# Fitting an antibody to a basic surface on a WGR domain

An arginine just past the end of a helix, flanked by another arginine and a lysine, was the landmark of this site on a WGR domain-containing protein from Pseudomonadota. The binder was an antibody Fv, varied by one substitution per round. Every structure and outcome described here was computed, and none rests on a binding measurement.

Target sequence: MVARARWETVQRWYEAELVRDLLGDWVLMRRWGSKTSRQHGELSHLVAGEAEGRQFIERINLVRLRRKPAYWRVY

Starting Fv: VH: QVQLVQSGAEVKKPGASVKVSCKASGYTSDDDETNWVRQAPGQGLEWMGDISPGSGYTQYDKKFQGRVTMTRDTSISTAYMELSRLRSDDTAVYYCARDGGRDDGDESLGVWGQGTTVTVSS VL: DIQMTQSPSFLSASVGDRVTITCRASQGIFFSLAWYQQKPEKAPKRLIYAADYLQSGVPSRFSGSGSGTEFTLTISSLQPEDFATYYCQQDLDLPYTFGQGTKLEIK

Here is the predicted structure of the unmutated complex.
């Protein structure tokens, strides 16, 4: 029921995770940061369901591949 | 924190070209694209394109393809937007903007230059 | 291209009023929406990102909501300094597109 994805560059990481919380709500978590420092951030979003969450993860994939330098998908 | 300072106002005749500069200072990210957005008098905002500071890779709105060239000089942290074959309806304020010097999160524009007025008149 | 349509185009309200501005996307954009405030002769200032996250330093009377195709900016108690034009912007796909703007006038 949980979906996860991770993207990286040489110096940075980015993660997305789709979870169902204790109230039964679907939450898309995004986290990102540096591999060489403690700098990081996170955002979370309520989504309507698993399908919408998975669609957004695939959209994030396209955005990460478009970055300069491009991220590559780890999982 | 990132600050963006743009070159001064320009007055041009139709058919000429204009080149606007945008100097970044403070904290920056290697992949925080410089976006160019314009606003005609009394009108809304129009995204023109962006340039990656690291790679120099550019993307343009199709409306400006063939007339716009975006470049950068990494040694002085400065991006440029050149618009050629100017018409009177190119009269606008031209802004540079970035998401804010952080690589991640949103693609929206958290840091803006002060704007450069370009007037194209016969 | 994704079209962004704001309503209303003009809004007149009194200090202390609750004000709501709506933005509609021509296709689903998830929560990839920002709100900007622009005062005359000034650059836009980002208020809200990711549909409902408040930019640091922006007063808490501003809030955003919505997802998918319909989004709302709310000012819970209008202040004199809130006289401005407000824009939404989608940041999902290039070209990034803005709504036509909502001019807020304070009586």

Numbering runs sequentially along each chain and follows no antibody convention. The landmark arginine, target R67, began in salt bridges with heavy-chain E33 and E107, while the acidic CDR-H3 also reached target R12, R30 and R64. Light-chain F30, F31 and Y53 covered a less charged patch, running from target F56 in the helix to L43 and H45 in a strand. Each substitution was made on the best design so far, the working design, and compared with it.

## Round 1: heavy-chain Y57D

Heavy-chain Y57D, in CDR-H2, was favored by the calculation and entered the working design. The tyrosine had rested against target K68, and the aspartate did the same. A smaller polar group may suit that lysine better than a ring, although no salt bridge formed there. Elsewhere, heavy-chain D106 lost its salt bridge to target R30 and heavy-chain E107 its bridge to target R64, so the contacts alone did not explain the gain.

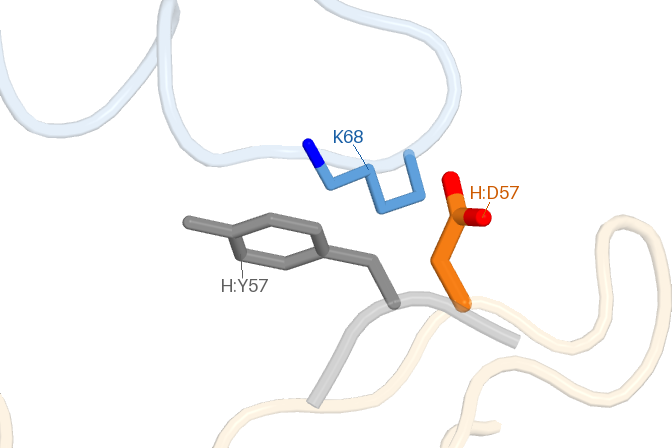
Heavy-chain Y57D beside target K68, with the old side chain in gray, the new one in orange and the target in blue. The close-ups each come from a single predicted structure, whose polar contacts are dashed; only those that persist from model to model count as bonds in the text.

## Round 2: light-chain L94W

The calculation disfavored light-chain L94W, in CDR-L3, and leucine stayed. Both side chains lay against target R66 at the end of the helix. The indole found no additional partner, so its bulk may have been a cost with nothing to offset it.

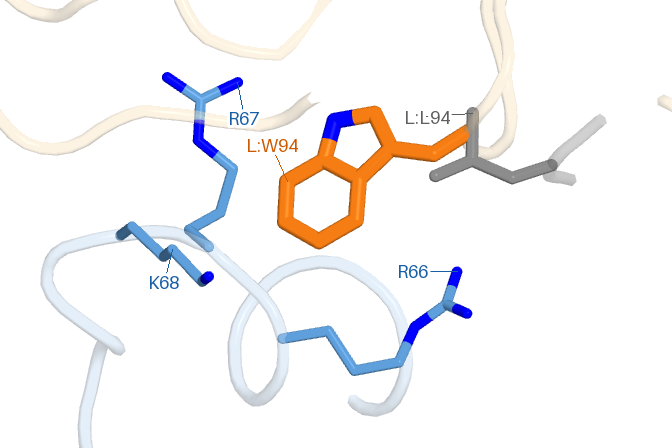
Light-chain L94W with target R66, R67 and K68.

## Round 3: light-chain F31S

Light-chain F31S, in CDR-L1, was disfavored and set aside. The phenylalanine had touched target H45, V47 and F56, spanning strand and helix, whereas serine reached only H45. The loss of a ring against this partly aromatic surface was the likely cause.

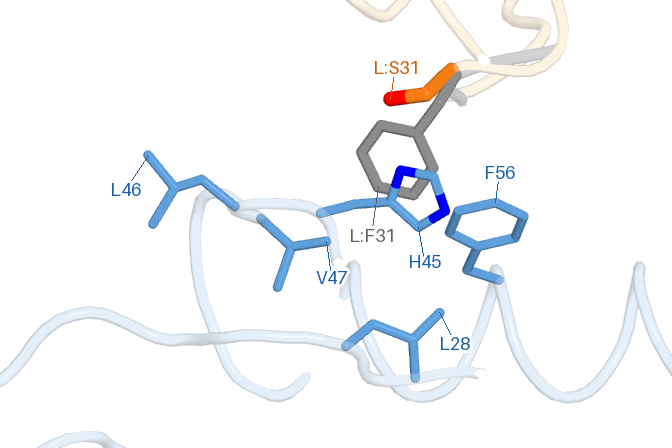
Light-chain F31S among target L28, H45, L46, V47 and F56.

## Round 4: light-chain F31L

Light-chain F31L was strongly disfavored by the calculation, leaving phenylalanine in place. Leucine kept target H45 and F56 but lost V47, while heavy-chain E107 gained contact with target V63 and R67 and a salt bridge to R64. Taken with the serine result, this suggested that the patch preferred a flat aromatic ring and that hydrophobicity alone was insufficient. The contacts did not show why leucine fared worse than serine.

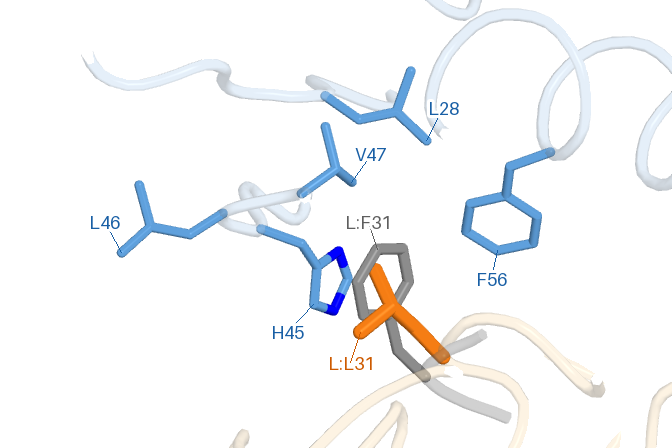
Light-chain F31L with target H45, V47, F56 and their neighbors.

## Round 5: light-chain F30V

Light-chain F30V, also in CDR-L1, was disfavored and was not kept. The ring had lain along the target helix against E52, Q55, F56 and R59, and valine retained only E52 and F56. A short, branched side chain probably could not cover the same length of helix.

Other contacts shifted too. Heavy-chain D32 and D99 replaced heavy-chain E33 in pairing with target R67, and light-chain L92 met target F56. Heavy-chain D57 left target K68, and light-chain D93 lost its salt bridge to target R59.

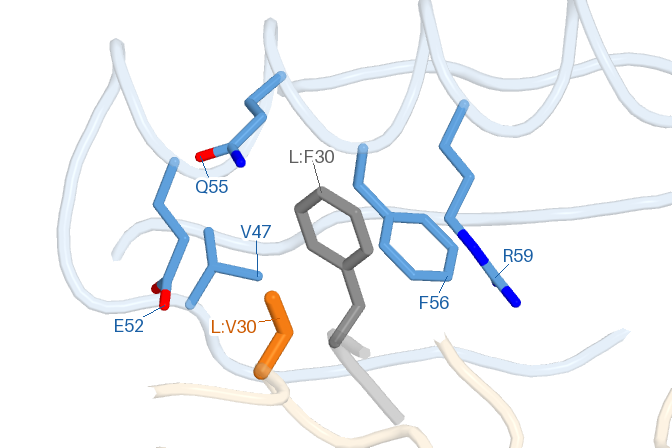
Light-chain F30V with target V47, E52, Q55, F56 and R59.

## Round 6: heavy-chain E107L

Heavy-chain E107L, in CDR-H3, was neither favored nor disfavored, so glutamate remained. In the working design at this stage it formed a salt bridge with target R30, while leucine made no consistent contact with the target. That particular charge pair appeared to be dispensable.

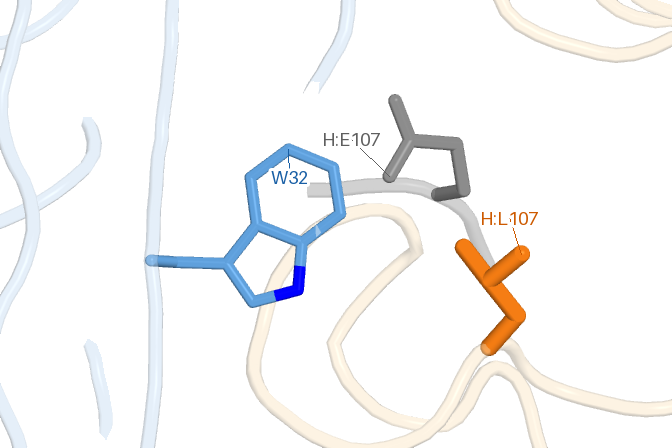
Heavy-chain E107L near target W32, with the old binder laid onto the new pose.

## Round 7: heavy-chain D106T

The calculation favored heavy-chain D106T, and this CDR-H3 substitution was carried forward. The aspartate had by then paired with target R64, whereas threonine only grazed target L43. Heavy-chain G105 also lost its backbone hydrogen bond to target R30.

The gains lay along the target's basic loop: heavy-chain D31 met P69, heavy-chain Q59 met K68, and heavy-chain E33 hydrogen-bonded to the K68 backbone. Removing a charge from a crowded acidic stretch may have let the heavy chain settle differently, which would make the benefit an indirect one.

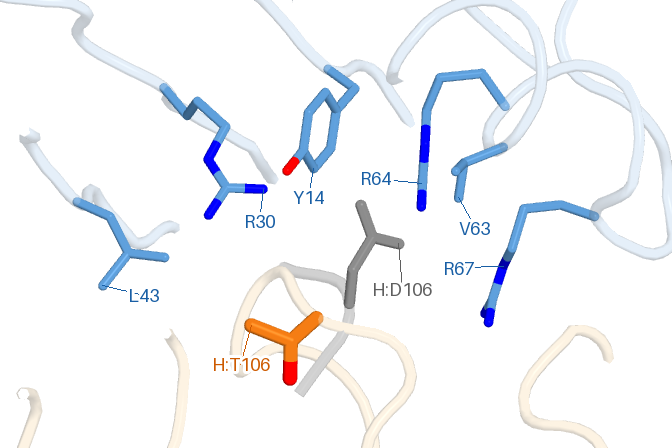
Heavy-chain D106T with target Y14, R30, L43, V63, R64 and R67.

## Round 8: heavy-chain E107W

Heavy-chain E107W was strongly disfavored and was dropped. With threonine now beside it, the glutamate had lain against target V63 and formed salt bridges with R64 and R67. Tryptophan touched V63 and R67 but could make neither bridge. Heavy-chain D31, Q59 and R102 also lost their respective contacts with target P69, K68 and R12.

Since leucine had been tolerated in round 6, the position had no fixed need for a charge. The glutamate may have become more important after heavy-chain D106T, the indole may have been too bulky, or both.

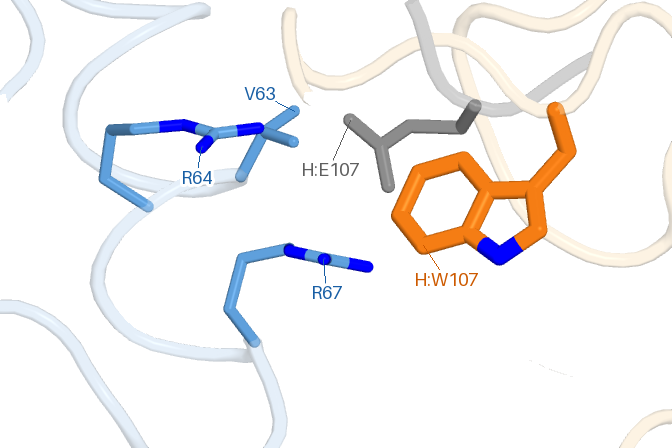
Heavy-chain E107W beside target V63, R64 and R67.

## Round 9: heavy-chain D57Q

The calculation was indifferent to heavy-chain D57Q, and aspartate was retained. Glutamine leaned on target K68 just as aspartate had. That a neutral amide served equally well argued against negative charge as the source of the gain in round 1.

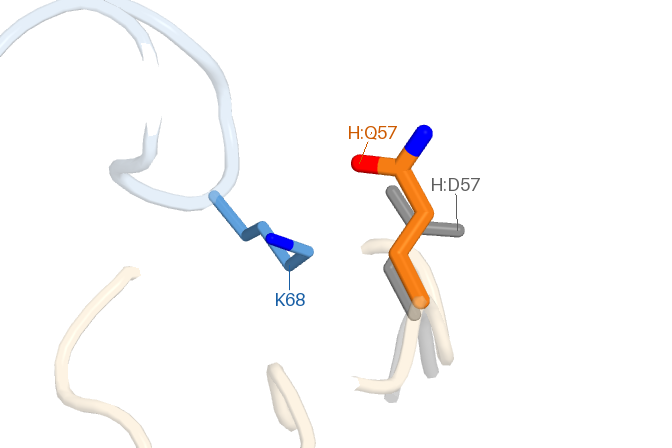
Heavy-chain D57Q next to target K68.

## Round 10: light-chain A50S

Light-chain A50S, in CDR-L2, came out about level with the working design and was not adopted. Alanine had sat against target L43. Serine instead hydrogen-bonded to target R30 and made a backbone hydrogen bond with H45, a residue that light-chain D52 and Y53 now also reached. Polar groups must give up water to pair at an interface, which may be why the added bonds brought no net gain.

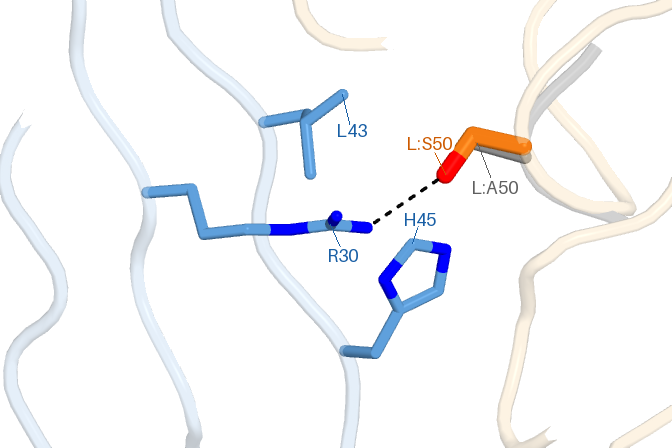
Light-chain A50S with target R30, L43 and H45.

## Round 11: heavy-chain Q59Y

Heavy-chain Q59Y, in CDR-H2, was disfavored by the calculation, so glutamine stayed. It had touched target K68, whereas tyrosine found no lasting partner. The backbone hydrogen bond between heavy-chain R102 and target R12 disappeared as well, and either loss could have contributed.

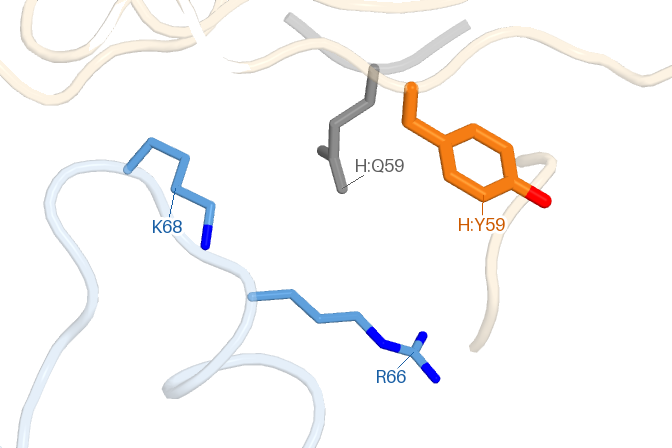
Heavy-chain Q59Y near target R66 and K68.

## Round 12: light-chain A50W

The calculation strongly disfavored light-chain A50W, and alanine was kept. Where alanine had touched only target L43, tryptophan lay against R30, L43, H45 and F56 and made a backbone hydrogen bond with H45. Light-chain D52 and Y53 again gained contact with that histidine. These added contacts did not explain the penalty, but so large a ring may have crowded the space between the target's strand and helix.

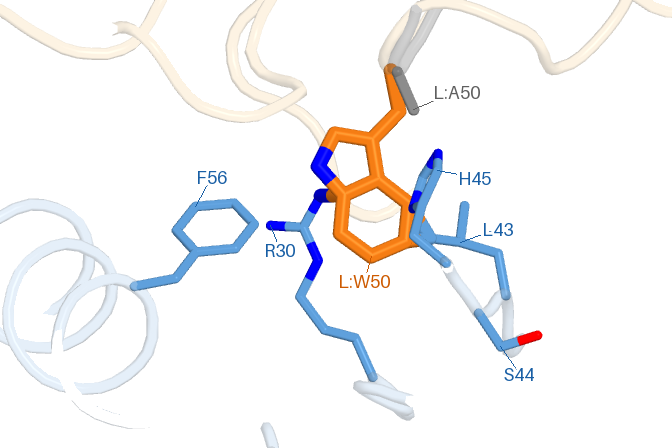
Light-chain A50W among target R30, L43, S44, H45 and F56.

## Round 13: heavy-chain R102I

Heavy-chain R102I, in CDR-H3, was favored and joined the working design. Arginine had offered only a backbone hydrogen bond with target R12. Isoleucine nestled against target R12, G33, S34 and Q39 and made a backbone hydrogen bond with W32. Heavy-chain S29 gained a hydrogen bond to target R12, while heavy-chain D31 left target P69 and light-chain L94 left target R66.

A compact hydrophobic side chain plausibly fitted these strands better, and removing a positive charge near target R12 may also have helped. This substitution could not separate the two effects.

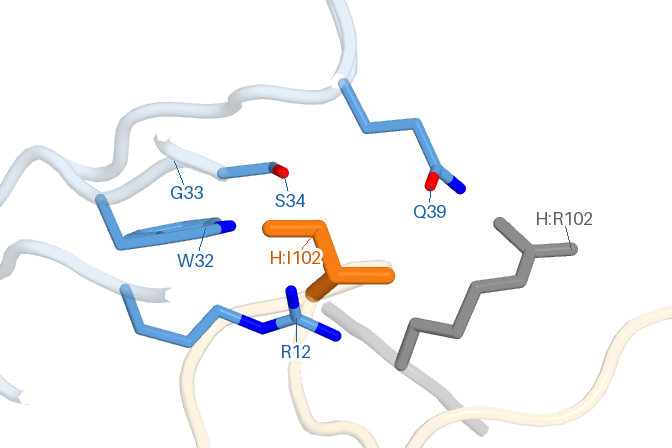
Heavy-chain R102I with target R12, W32, G33, S34 and Q39.

## Round 14: heavy-chain Q59Y

Heavy-chain Q59Y, repeated on the new working design, was neither favored nor disfavored and was left out. Tyrosine only brushed target K68, where glutamine had made fuller contact. Heavy-chain D31 gained a hydrogen bond to target Y71, and light-chain L94 returned to target R66. These contacts may have offset the cost seen in round 11, suggesting that the effect depended on the rest of the binder.

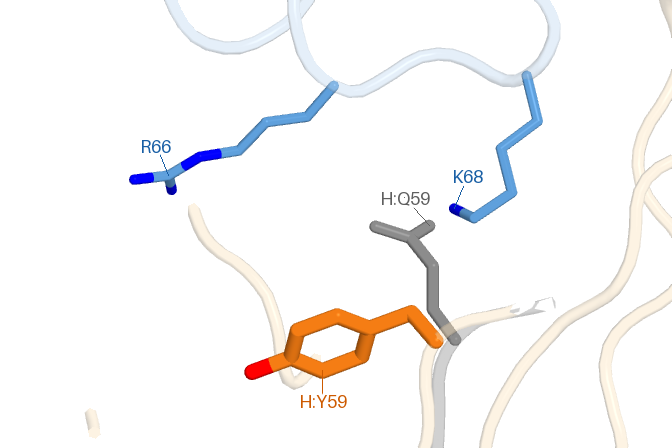
Heavy-chain Q59Y alongside target R66 and K68.

## Round 15: light-chain A50Q

Light-chain A50Q made little difference to the calculation, and alanine remained. Glutamine preserved the contact with target L43, adding a hydrogen bond to R30 and a backbone hydrogen bond with H45. Light-chain D52 and Y53 engaged target H45 too, as they had with both serine and tryptophan, so those contacts were a poor guide to the outcome. A flexible glutamine could presumably adapt where a rigid indole could not.

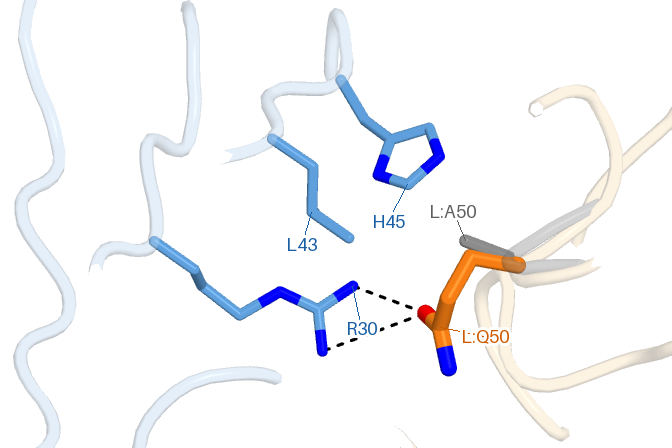
Light-chain A50Q beside target R30, L43 and H45.

## Round 16: heavy-chain D57E

Heavy-chain D57E was neutral in the calculation and was not taken up. Glutamate lay against target K68 as aspartate had, and heavy-chain D31 gained a hydrogen bond to target Y71. With aspartate, glutamine and glutamate all comparable, neither charge nor an extra methylene seemed to matter here.

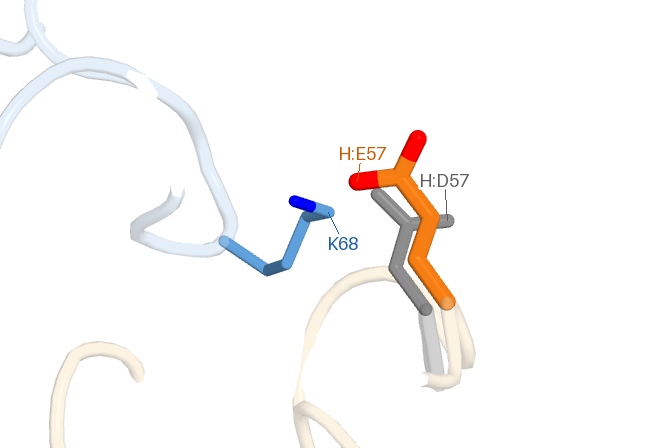
Heavy-chain D57E with target K68.

## The final design

The best design overall came from round 13 and carried heavy-chain Y57D/R102I/D106T, with the light chain unchanged. The calculation strongly favored it over the start, and its interface was predicted with confidence.

Final Fv: VH: QVQLVQSGAEVKKPGASVKVSCKASGYTSDDDETNWVRQAPGQGLEWMGDISPGSGDTQYDKKFQGRVTMTRDTSISTAYMELSRLRSDDTAVYYCARDGGIDDGTESLGVWGQGTTVTVSS VL: DIQMTQSPSFLSASVGDRVTITCRASQGIFFSLAWYQQKPEKAPKRLIYAADYLQSGVPSRFSGSGSGTEFTLTISSLQPEDFATYYCQQDLDLPYTFGQGTKLEIK

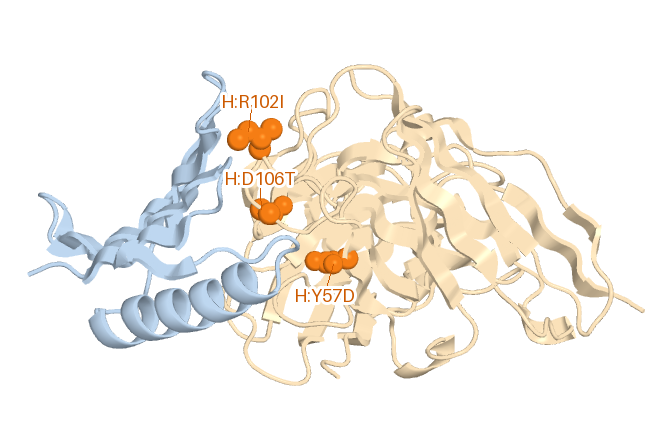
The whole final complex, with the target in pale blue, the binder in pale orange and the side chains that differ from the start as orange spheres.

## What the target wanted from a binder

On the light chain, the predictions favored aromatic rings at F30, along the target helix, and at F31, across target H45, V47 and F56. Light-chain position 50 accepted alanine, serine or glutamine, and leucine was preferred to tryptophan at light-chain position 94.

On the heavy chain, they favored a compact hydrophobic residue at 102 against the target's strands, threonine over aspartate at 106, and a polar, nonaromatic residue at 57 beside target K68. Glutamine at heavy-chain 59 matched or beat tyrosine, and glutamate remained the safest choice at heavy-chain 107, facing target R64 and R67. The final model also paired heavy-chain E33 and D99 with target R67, heavy-chain D31 with target R12, and light-chain D93 with target R66, although no substitution tested those positions.

The predictions argued against shrinking either CDR-L1 phenylalanine, and against tryptophan at light-chain 50, light-chain 94 or heavy-chain 107. Even on so basic a surface, they favored acids only in selected places, together with hydrophobic side chains sized to fit.